Mutating an antibody Fv against an AbiEi family antitoxin domain

The target was a bacterial type IV toxin-antitoxin system AbiEi family antitoxin domain-containing protein.

Target sequence: MNFYGIEEHQIEGVTVRVYCLAKTIADCFKFRNKIGLDVAIEALRDCWREQRCTMDEIWHYAKICRVQNVIRPYLESLE

Starting Fv, with the heavy chain (HC) and light chain (LC) each numbered sequentially: VH: EVQLVESGGGLVKPGGSLKLSCAASGFTFSRYAMSWVRQTPEKRLELVAHIEDDGSEKYYPDTVKGRFTISRDNAKNTLYLQMSSLKSEDTAMYYCTRTGLRGRSLAYWGQGTTLTVSS VL: DIVMTQSHKFMSTSVGDRVSITCKASQDIIFYLAWYQQRPGQSPKLLIYSDDERHTGVPDRFTGSGSGTDFTFTISSVQAEDLAVYYCQQSYSLPWTFGGGTKLEIK

In silico complex, binder last:
Amino acid sequence: MNFYGIEEHQIEGVTVRVYCLAKTIADCFKFRNKIGLDVAIEALRDCWREQRCTMDEIWHYAKICRVQNVIRPYLESLE
Amino acid sequence: EVQLVESGGGLVKPGGSLKLSCAASGFTFSRYAMSWVRQTPEKRLELVAHIEDDGSEKYYPDTVKGRFTISRDNAKNTLYLQMSSLKSEDTAMYYCTRTGLRGRSLAYWGQGTTLTVSS
Amino acid sequence: DIVMTQSHKFMSTSVGDRVSITCKASQDIIFYLAWYQQRPGQSPKLLIYSDDERHTGVPDRFTGSGSGTDFTFTISSVQAEDLAVYYCQQSYSLPWTFGGGTKLEIK
Repeated sequence: MNFYGIEEHQIEGVTVRVYCLAKTIADCFKFRNKIGLDVAIEALRDCWREQRCTMDEIWHYAKICRVQNVIRPYLESLE
Repeated sequence: EVQLVESGGGLVKPGGSLKLSCAASGFTFSRYAMSWVRQTPEKRLELVAHIEDDGSEKYYPDTVKGRFTISRDNAKNTLYLQMSSLKSEDTAMYYCTRTGLRGRSLAYWGQGTTLTVSS
Repeated sequence: DIVMTQSHKFMSTSVGDRVSITCKASQDIIFYLAWYQQRPGQSPKLLIYSDDERHTGVPDRFTGSGSGTDFTFTISSVQAEDLAVYYCQQSYSLPWTFGGGTKLEIK
């Protein structure tokens, strides 16, 4: 719903905000030096295999986070 | 290599019907959203139909809604556009396009097939 | 619908010149602007996506710049084969819409 990685859900009249998977994957690449590039790559590959979010959503958040050049070769390898 | 080949264009009278096909090859068809884009004689480009990779969602602009139906057969790597109640303003070159995985860009276009609607 | 406006329908230039084509969106389109080239008798060809990303195989002389609502497509040193119509296009929201095109003529 929200391109900034937050999905809003209504549960019994209370708005609940949930971090979307595409934003999480972009964040993995943003913080790759702390968590490991191999962890970020595996998260991307898992999302692709399971079709849990679109690659365009991941690309969009990567542009926002300024990691588009880091993630690009791995997105291209899936294409 | 990615290839998109349209067919089925022709000359049709107003009120008539025609079905366009687009044969796709060189990529995993079922992983990509697809679109039909037309170019009018005045050279304007217009999206006329969009379909998600699994066929679950379809979009039509108001100018063609109710008259055009986009569909796909992922087993045959083929995209379709069924057109009915055709009007002279539907006269155009019709392109098959593949929606890219980055930026929803239209990176691949077929050569186009011409529809002429004339009395 | 988001309206894409290319204010110049025609532009004339010479080989070796720098030329810029502008495009304005009626609202923010946040990284969803593309530029296409259509040479005479050919299908449109993607040159730039996501505002400023060059598509694979596109020569370095083609660049995109701008953001939000105001976009510029630049050819740094025009070549004879750049005779074409250039279209901007937004893919932020359906229906995706195109600018009216700018025809580049080379003298």

All structures and binding effects described here were predicted rather than measured.

1. The variant combining HC Gly103 to Asn, HC Arg104 to Trp and LC Phe31 to Lys scored far below the starting sequence. It could not be placed reliably on the target. HC Gly103 and Arg104 had both hydrogen-bonded to target Asp56, with the arginine adding a salt bridge that tryptophan cannot make. LC Phe31 had rested against target His60, Lys63 and Ile64, where another lysine might be repelled.

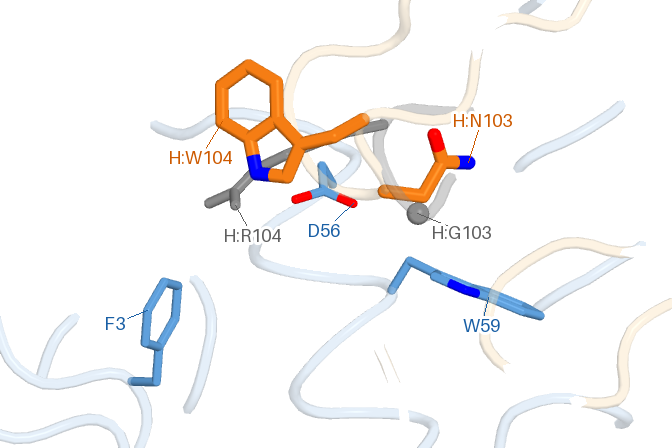
HC Arg104 to Trp and Gly103 to Asn, overlaid on the parent's pose near target Phe3, Asp56 and Trp59, with old side chains gray, new ones orange and target residues blue. These views use one predicted model apiece and draw its polar contacts as dashes; the text counts only contacts that most of the models share.

2. With HC Leu101 to Arg, HC Arg102 to Val and LC Phe31 to Tyr, computed binding went down. Arg101 kept the leucine's contact with target Met55 and hydrogen-bonded to the Leu78 backbone, but left Trp48, Asp56 and Glu79. Val102 lay against target Met55, Trp59 and Leu75, without the arginine's salt bridges to Glu76 and Glu79. LC Tyr31 kept the phenylalanine's neighbors, so the HC mutations seemed the likelier cause.

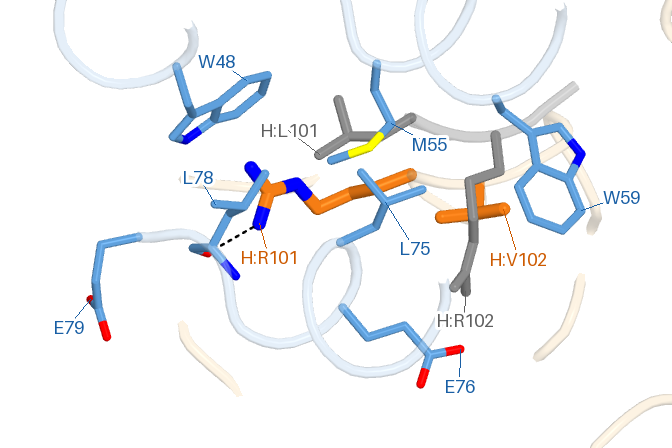
HC Leu101 to Arg and Arg102 to Val among target Trp48, Met55, Trp59, Leu75, Glu76 and Glu79.

3. HC Glu57 to Leu, on its own, gave a far poorer predicted binder. The glutamate, in CDR-H2, had made no consistent contact with the target, yet the variant had no dependable binding position. The contacts did not explain this result.

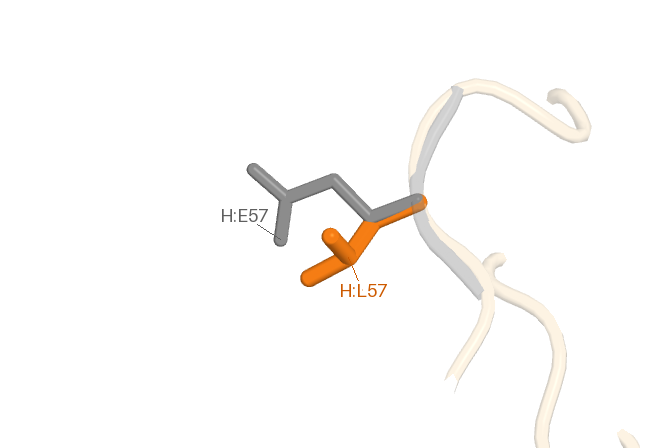
HC Glu57 to Leu overlaid on the parent's pose, with no target residue near enough to draw.

4. LC Tyr32 to His, Ser50 to Asp, Asp52 to Asn and Glu53 to Ser together sent computed binding sharply down. The complex became uncertain. In the parent, LC Tyr32 hydrogen-bonded to target Asp56, LC Ser50 to target Trp59 and Lys63, and LC Asp52 and Glu53 formed salt bridges with that lysine. Disturbing so much of this polar network at once was probably costly.

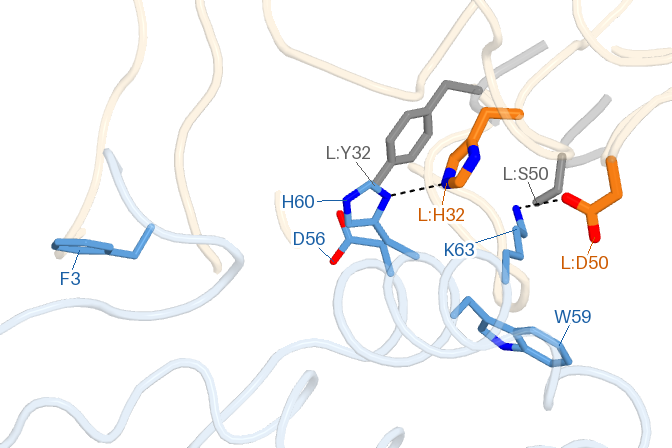
LC Tyr32 to His and Ser50 to Asp near target Phe3, Asp56, Trp59, His60 and Lys63.

5. A variant carrying HC Glu52 to Lys, Glu57 to Leu, Thr99 to Ile and Leu101 to Phe scored above the parent sequence. The pose shifted, and positions that had made no steady contact met the target's N-terminal loop: HC Lys52 touched Phe3, HC Leu57 touched Met1 and Phe3, and HC Ile99 touched Tyr4. HC His50 and Tyr59 also joined in.

Meanwhile, HC Phe101 kept the leucine's packing against target Trp48, Met55 and Glu79 and added Leu78. The extra nonpolar contact may have outweighed the loss of hydrogen bonds to target Asp56 and a salt bridge to Glu79. Leu57 had been harmful alone, so its effect apparently depended on its companions. All four mutations entered the new parent sequence.

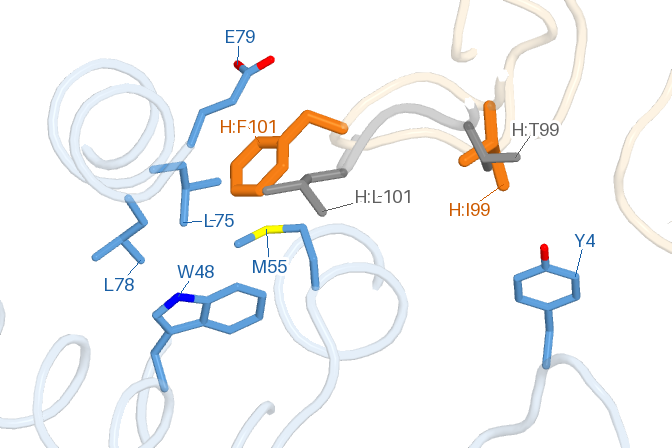
HC Leu101 to Phe and Thr99 to Ile with target Tyr4, Trp48, Met55, Leu75, Leu78 and Glu79.

6. Computed binding fell steeply with LC Tyr32 to Trp. In the shifted pose, this CDR-L1 tyrosine both leaned on target His60 and hydrogen-bonded to it. Tryptophan kept only the packing, and neighboring LC Phe31 lost touch with target Ile64. The site seemed to favor a ring of tyrosine's size carrying a hydroxyl.

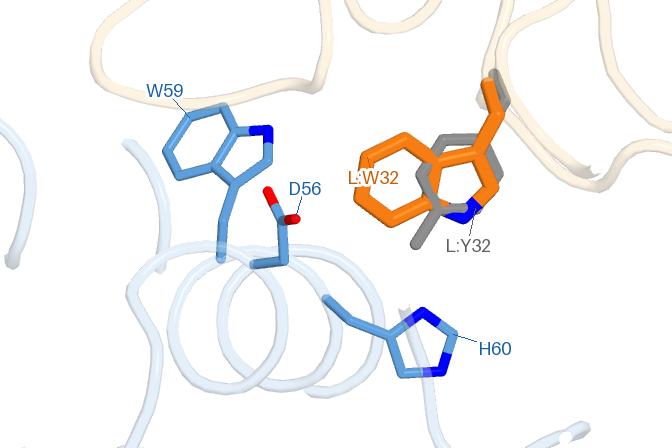
LC Tyr32 to Trp beside target Asp56, Trp59 and His60.

7. LC Phe31 to Glu made the Fv a much poorer predicted binder. No trustworthy pose emerged. A glutamate might in principle pair with target Lys63, but it offers little to replace a ring lying across His60, Lys63 and Ile64. Nonpolar surface appeared to matter more here than a complementary charge.

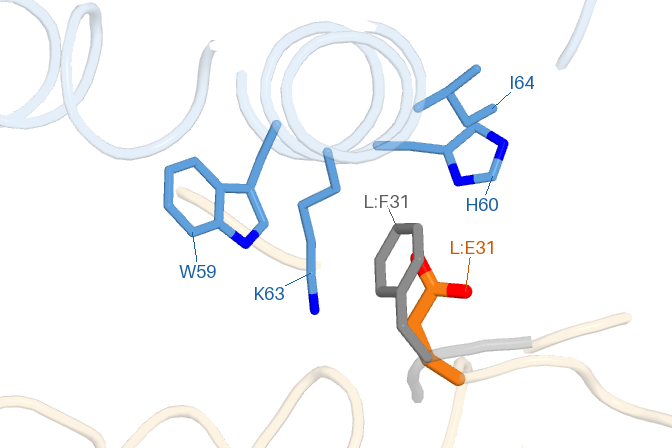
LC Phe31 to Glu facing target Trp59, His60, Lys63 and Ile64.

8. LC Tyr49 to Phe, a framework mutation, raised computed binding. Either ring only grazed target Trp59, and LC Glu53 lost its salt bridge to target Lys63, so the contacts offered no clear reason for the gain from removing the hydroxyl. Phe49 became part of the parent sequence.

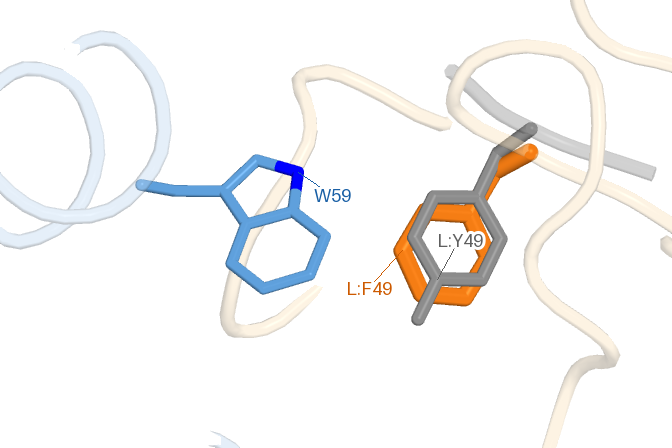
LC Tyr49 to Phe next to target Trp59.

9. HC Arg102 to Leu, LC Glu53 to Val and LC Ser91 to Asp produced a better predicted binder. HC Arg102 had formed a salt bridge with target Glu76, but sat near the like charge of target Arg72. Leucine removed both interactions and nestled among target Met55, Trp59, Arg72, Leu75 and Glu76, a largely nonpolar surface that plausibly suited it.

LC Val53 stayed against target Trp59 while giving up the glutamate's salt bridge to Arg72, and LC position 91 made no lasting contact before or after. Nearby, HC Tyr32 gained a hydrogen bond to target Glu79, and HC Phe101 traded target Trp48 for Glu76. No mutation could be credited individually, and all three were carried forward.

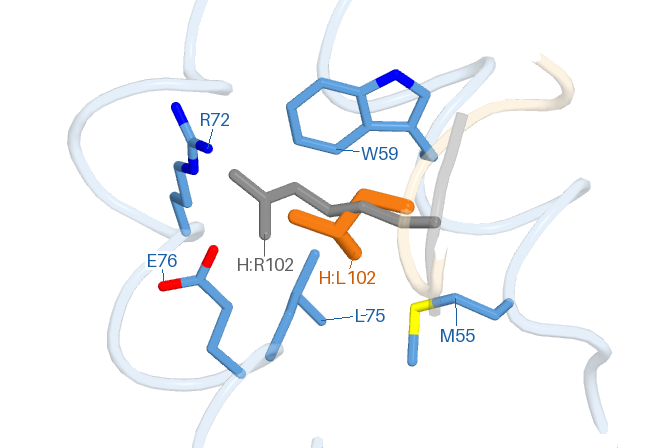
HC Arg102 to Leu among target Met55, Trp59, Arg72, Leu75 and Glu76.

10. Combining HC Tyr32 to Asn, HC Ala33 to Trp, LC Tyr32 to Leu and LC Asp52 to Leu left the variant scoring far below the parent. Its placement was unreliable. The mutations removed the side chains that bonded to target Glu79 (HC Tyr32), His60 (LC Tyr32) and Lys63 (LC Asp52). They also put a bulky ring where HC Ala33 had just brushed target Tyr4. Any of these could have contributed.

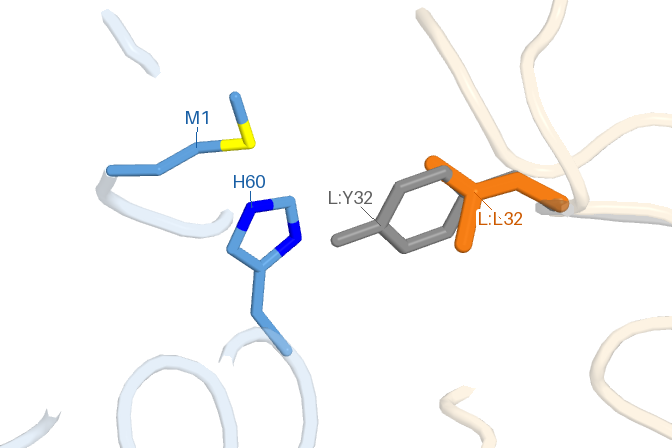
LC Tyr32 to Leu overlaid on the parent's pose near target Met1 and His60.

11. Computed binding dropped with HC Leu57 to Lys, Phe101 to Leu, Leu102 to Met and Leu106 to Met. HC position 57, which by now lay against target Tyr4, switched to Phe3. HC Leu101 reached target Trp48 but lost Glu76 and Leu78, while HC Met102 lost Met55 and Glu76. Position 106 stayed off the interface. HC Arg31 picked up target Trp48 and Gln51, which apparently did not offset the altered CDR-H3 packing and HC Tyr32's lost hydrogen bond.

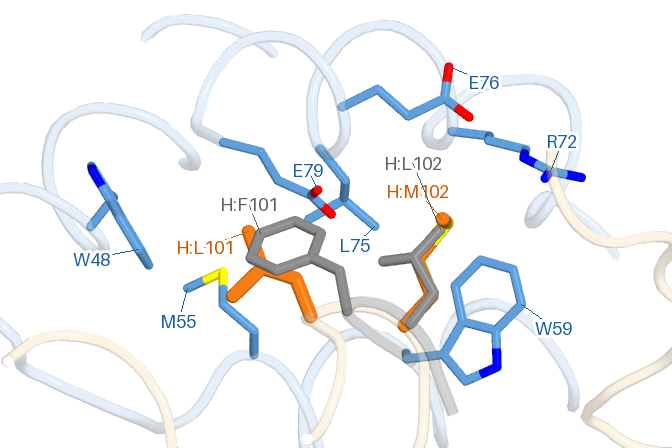
HC Phe101 to Leu and Leu102 to Met near target Trp48, Met55, Trp59, Arg72, Leu75, Glu76 and Glu79.

12. The LC Val53 to Tyr variant scored far below the parent sequence. Valine had touched only target Trp59, whereas tyrosine also reached Gln68 and Arg72 and hydrogen-bonded to Asn69. These added contacts did not account for the drop, although a large ring may have been awkward to accommodate here.

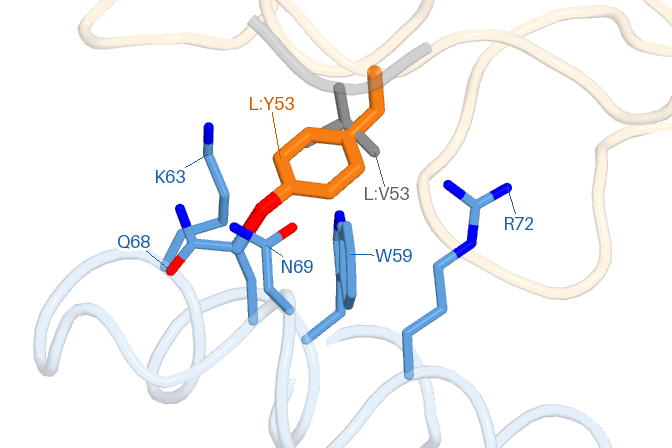
LC Val53 to Tyr with target Trp59, Lys63, Gln68, Asn69 and Arg72.

13. LC Tyr32 to Glu yielded a far poorer predicted binder. The hydrogen bond and packing with target His60 disappeared, and LC Phe31 lost its hold on that histidine too. The glutamate also sat close to target Asp56, so charge repulsion probably compounded the loss of the tyrosine.

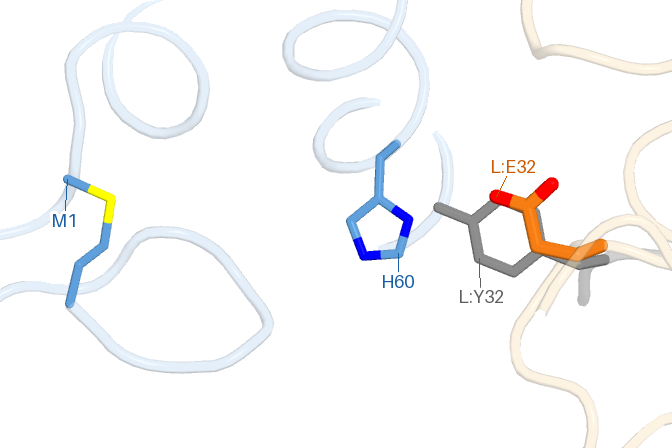
LC Tyr32 to Glu near target Met1 and His60.

14. After HC Leu57 to Phe, computed binding was about the same. Both side chains rested against target Tyr4, suggesting that either hydrophobic shape could serve in this pose. The parent kept its leucine.

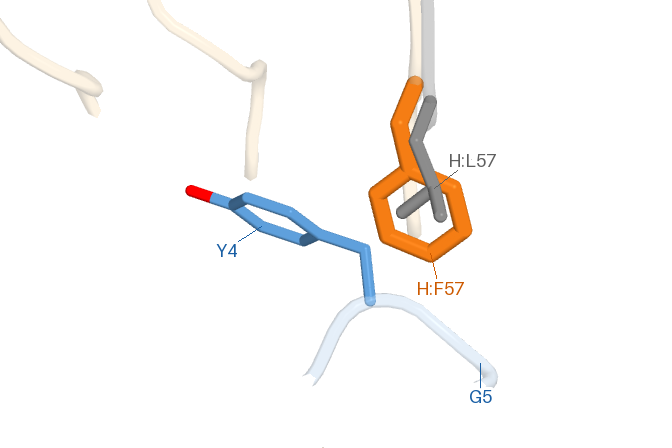
HC Leu57 to Phe beside target Tyr4 and Gly5.

15. HC Lys52 to Arg, HC Phe101 to Tyr, HC Leu102 to Gly and LC Asp52 to Thr brought computed binding far down. HC Arg52 left target Tyr4 and only skimmed Asn2 and Phe3. HC Tyr101 hydrogen-bonded to target Arg72 and Glu79 but abandoned Met55 and Leu78. Glycine, lacking a side chain, gave up nearly all of HC Leu102's packing, and LC Thr52 lost the salt bridge to target Lys63. The new hydrogen bonds seemed inadequate compensation.

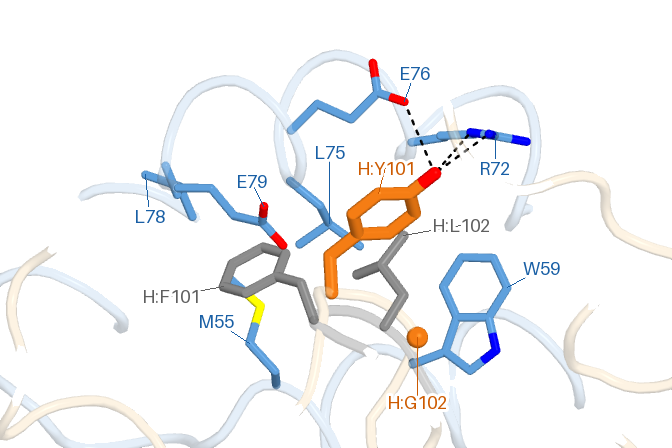
HC Phe101 to Tyr and Leu102 to Gly among target Met55, Trp59, Arg72, Leu75, Glu76, Leu78 and Glu79.

16. The variant with HC Lys52 to Asn, HC Phe101 to Asn, LC Phe31 to Asp and LC Asp52 to Trp was a much poorer predicted binder. It settled into no convincing pose. Small polar side chains replaced the rings that had covered target Met55 and Leu78 (HC Phe101) and His60, Lys63 and Ile64 (LC Phe31). The residues contacting target Tyr4 and balancing Lys63's charge changed too, so no single cause could be assigned.

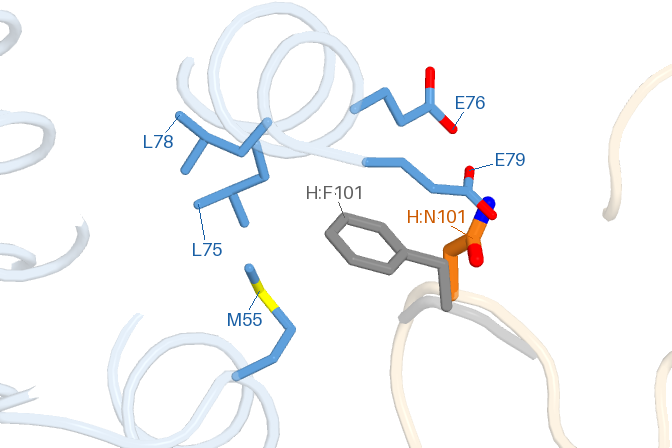
HC Phe101 to Asn overlaid on the parent's pose near target Met55, Leu75, Glu76, Leu78 and Glu79.

17. LC Phe49 to Leu scored roughly level with the parent sequence. The ring had by now settled against target Trp59, which leucine only brushed, while HC Phe101 regained target Trp48. An aromatic side chain did not appear essential, but Phe49 stayed.

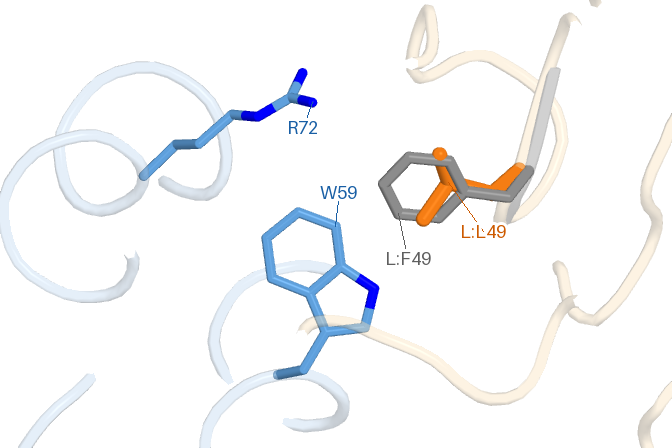
LC Phe49 to Leu near target Trp59 and Arg72.

18. With HC Phe101 to Leu, HC Leu102 to Met, LC Val53 to Glu and LC Trp96 to Phe, the variant scored below the parent. HC Leu101 moved to target Trp48 and Leu75, and neither it nor HC Met102 touched Met55. LC Glu53 formed salt bridges with target Lys63 and Arg72 and a hydrogen bond to Gln68, while LC Phe96 preserved the contact with target Phe3. As in variant 11, the leucine and methionine pair accompanied a decline, hinting that the CDR-H3 packing was worth more than the added polar bonds.

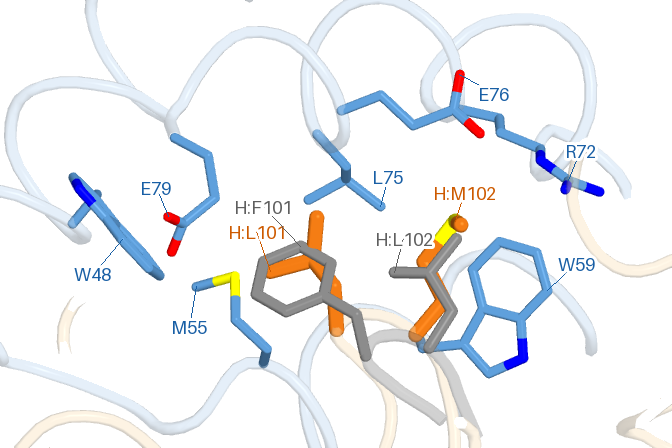
HC Phe101 to Leu and Leu102 to Met with target Trp48, Met55, Trp59, Arg72, Leu75, Glu76 and Glu79.

The best design overall was variant 9, a far better predicted binder than the start, with a confidently modelled interface. It carried HC Lys52, Leu57, Ile99, Phe101 and Leu102, plus LC Phe49, Val53 and Asp91.

Final sequence: VH: EVQLVESGGGLVKPGGSLKLSCAASGFTFSRYAMSWVRQTPEKRLELVAHIKDDGSLKYYPDTVKGRFTISRDNAKNTLYLQMSSLKSEDTAMYYCTRIGFLGRSLAYWGQGTTLTVSS VL: DIVMTQSHKFMSTSVGDRVSITCKASQDIIFYLAWYQQRPGQSPKLLIFSDDVRHTGVPDRFTGSGSGTDFTFTISSVQAEDLAVYYCQQDYSLPWTFGGGTKLEIK

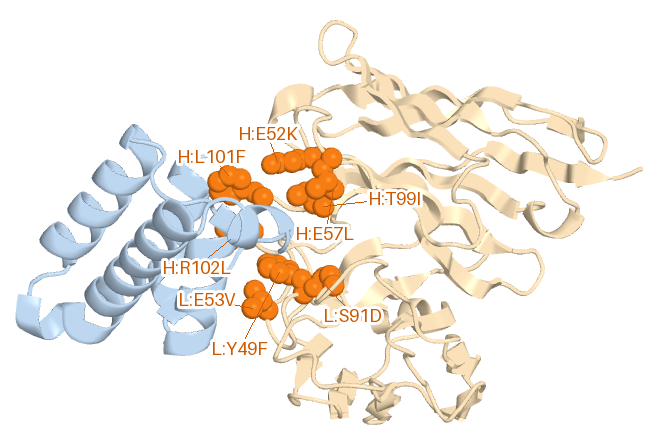
The final complex, with the target pale blue, the Fv pale orange and side chains that differ from the start as orange spheres.

The predictions favored hydrophobic side chains at the tip of CDR-H3, with HC Phe101 and Leu102 covering the target's helical surface around Met55, Trp59, Leu75 and Leu78. Target Trp59 also took nonpolar neighbors: valine at LC 53, and phenylalanine or leucine at LC 49. Around target His60, Lys63 and Ile64, the preferred pair was LC Phe31 for packing and LC Tyr32 for packing and a hydrogen bond. The target's Phe3 and Tyr4 formed a further patch, met by HC His50, HC Lys52, LC Trp96 and leucine or phenylalanine at HC 57.

The favored design also kept polar partners: HC Arg104 for target Asp56, LC Asp52 and Ser50 for target Lys63, and HC Tyr32 for target Glu79. These were only ever mutated in groups, so their individual worth remained uncertain. The predictions argued most directly against glutamate at LC 31 or 32, tryptophan at LC 32, tyrosine at LC 53, and leucine at HC 57 without its accompanying mutations. More broadly, they tended to disfavor giving up nonpolar packing in exchange for extra hydrogen bonds or salt bridges.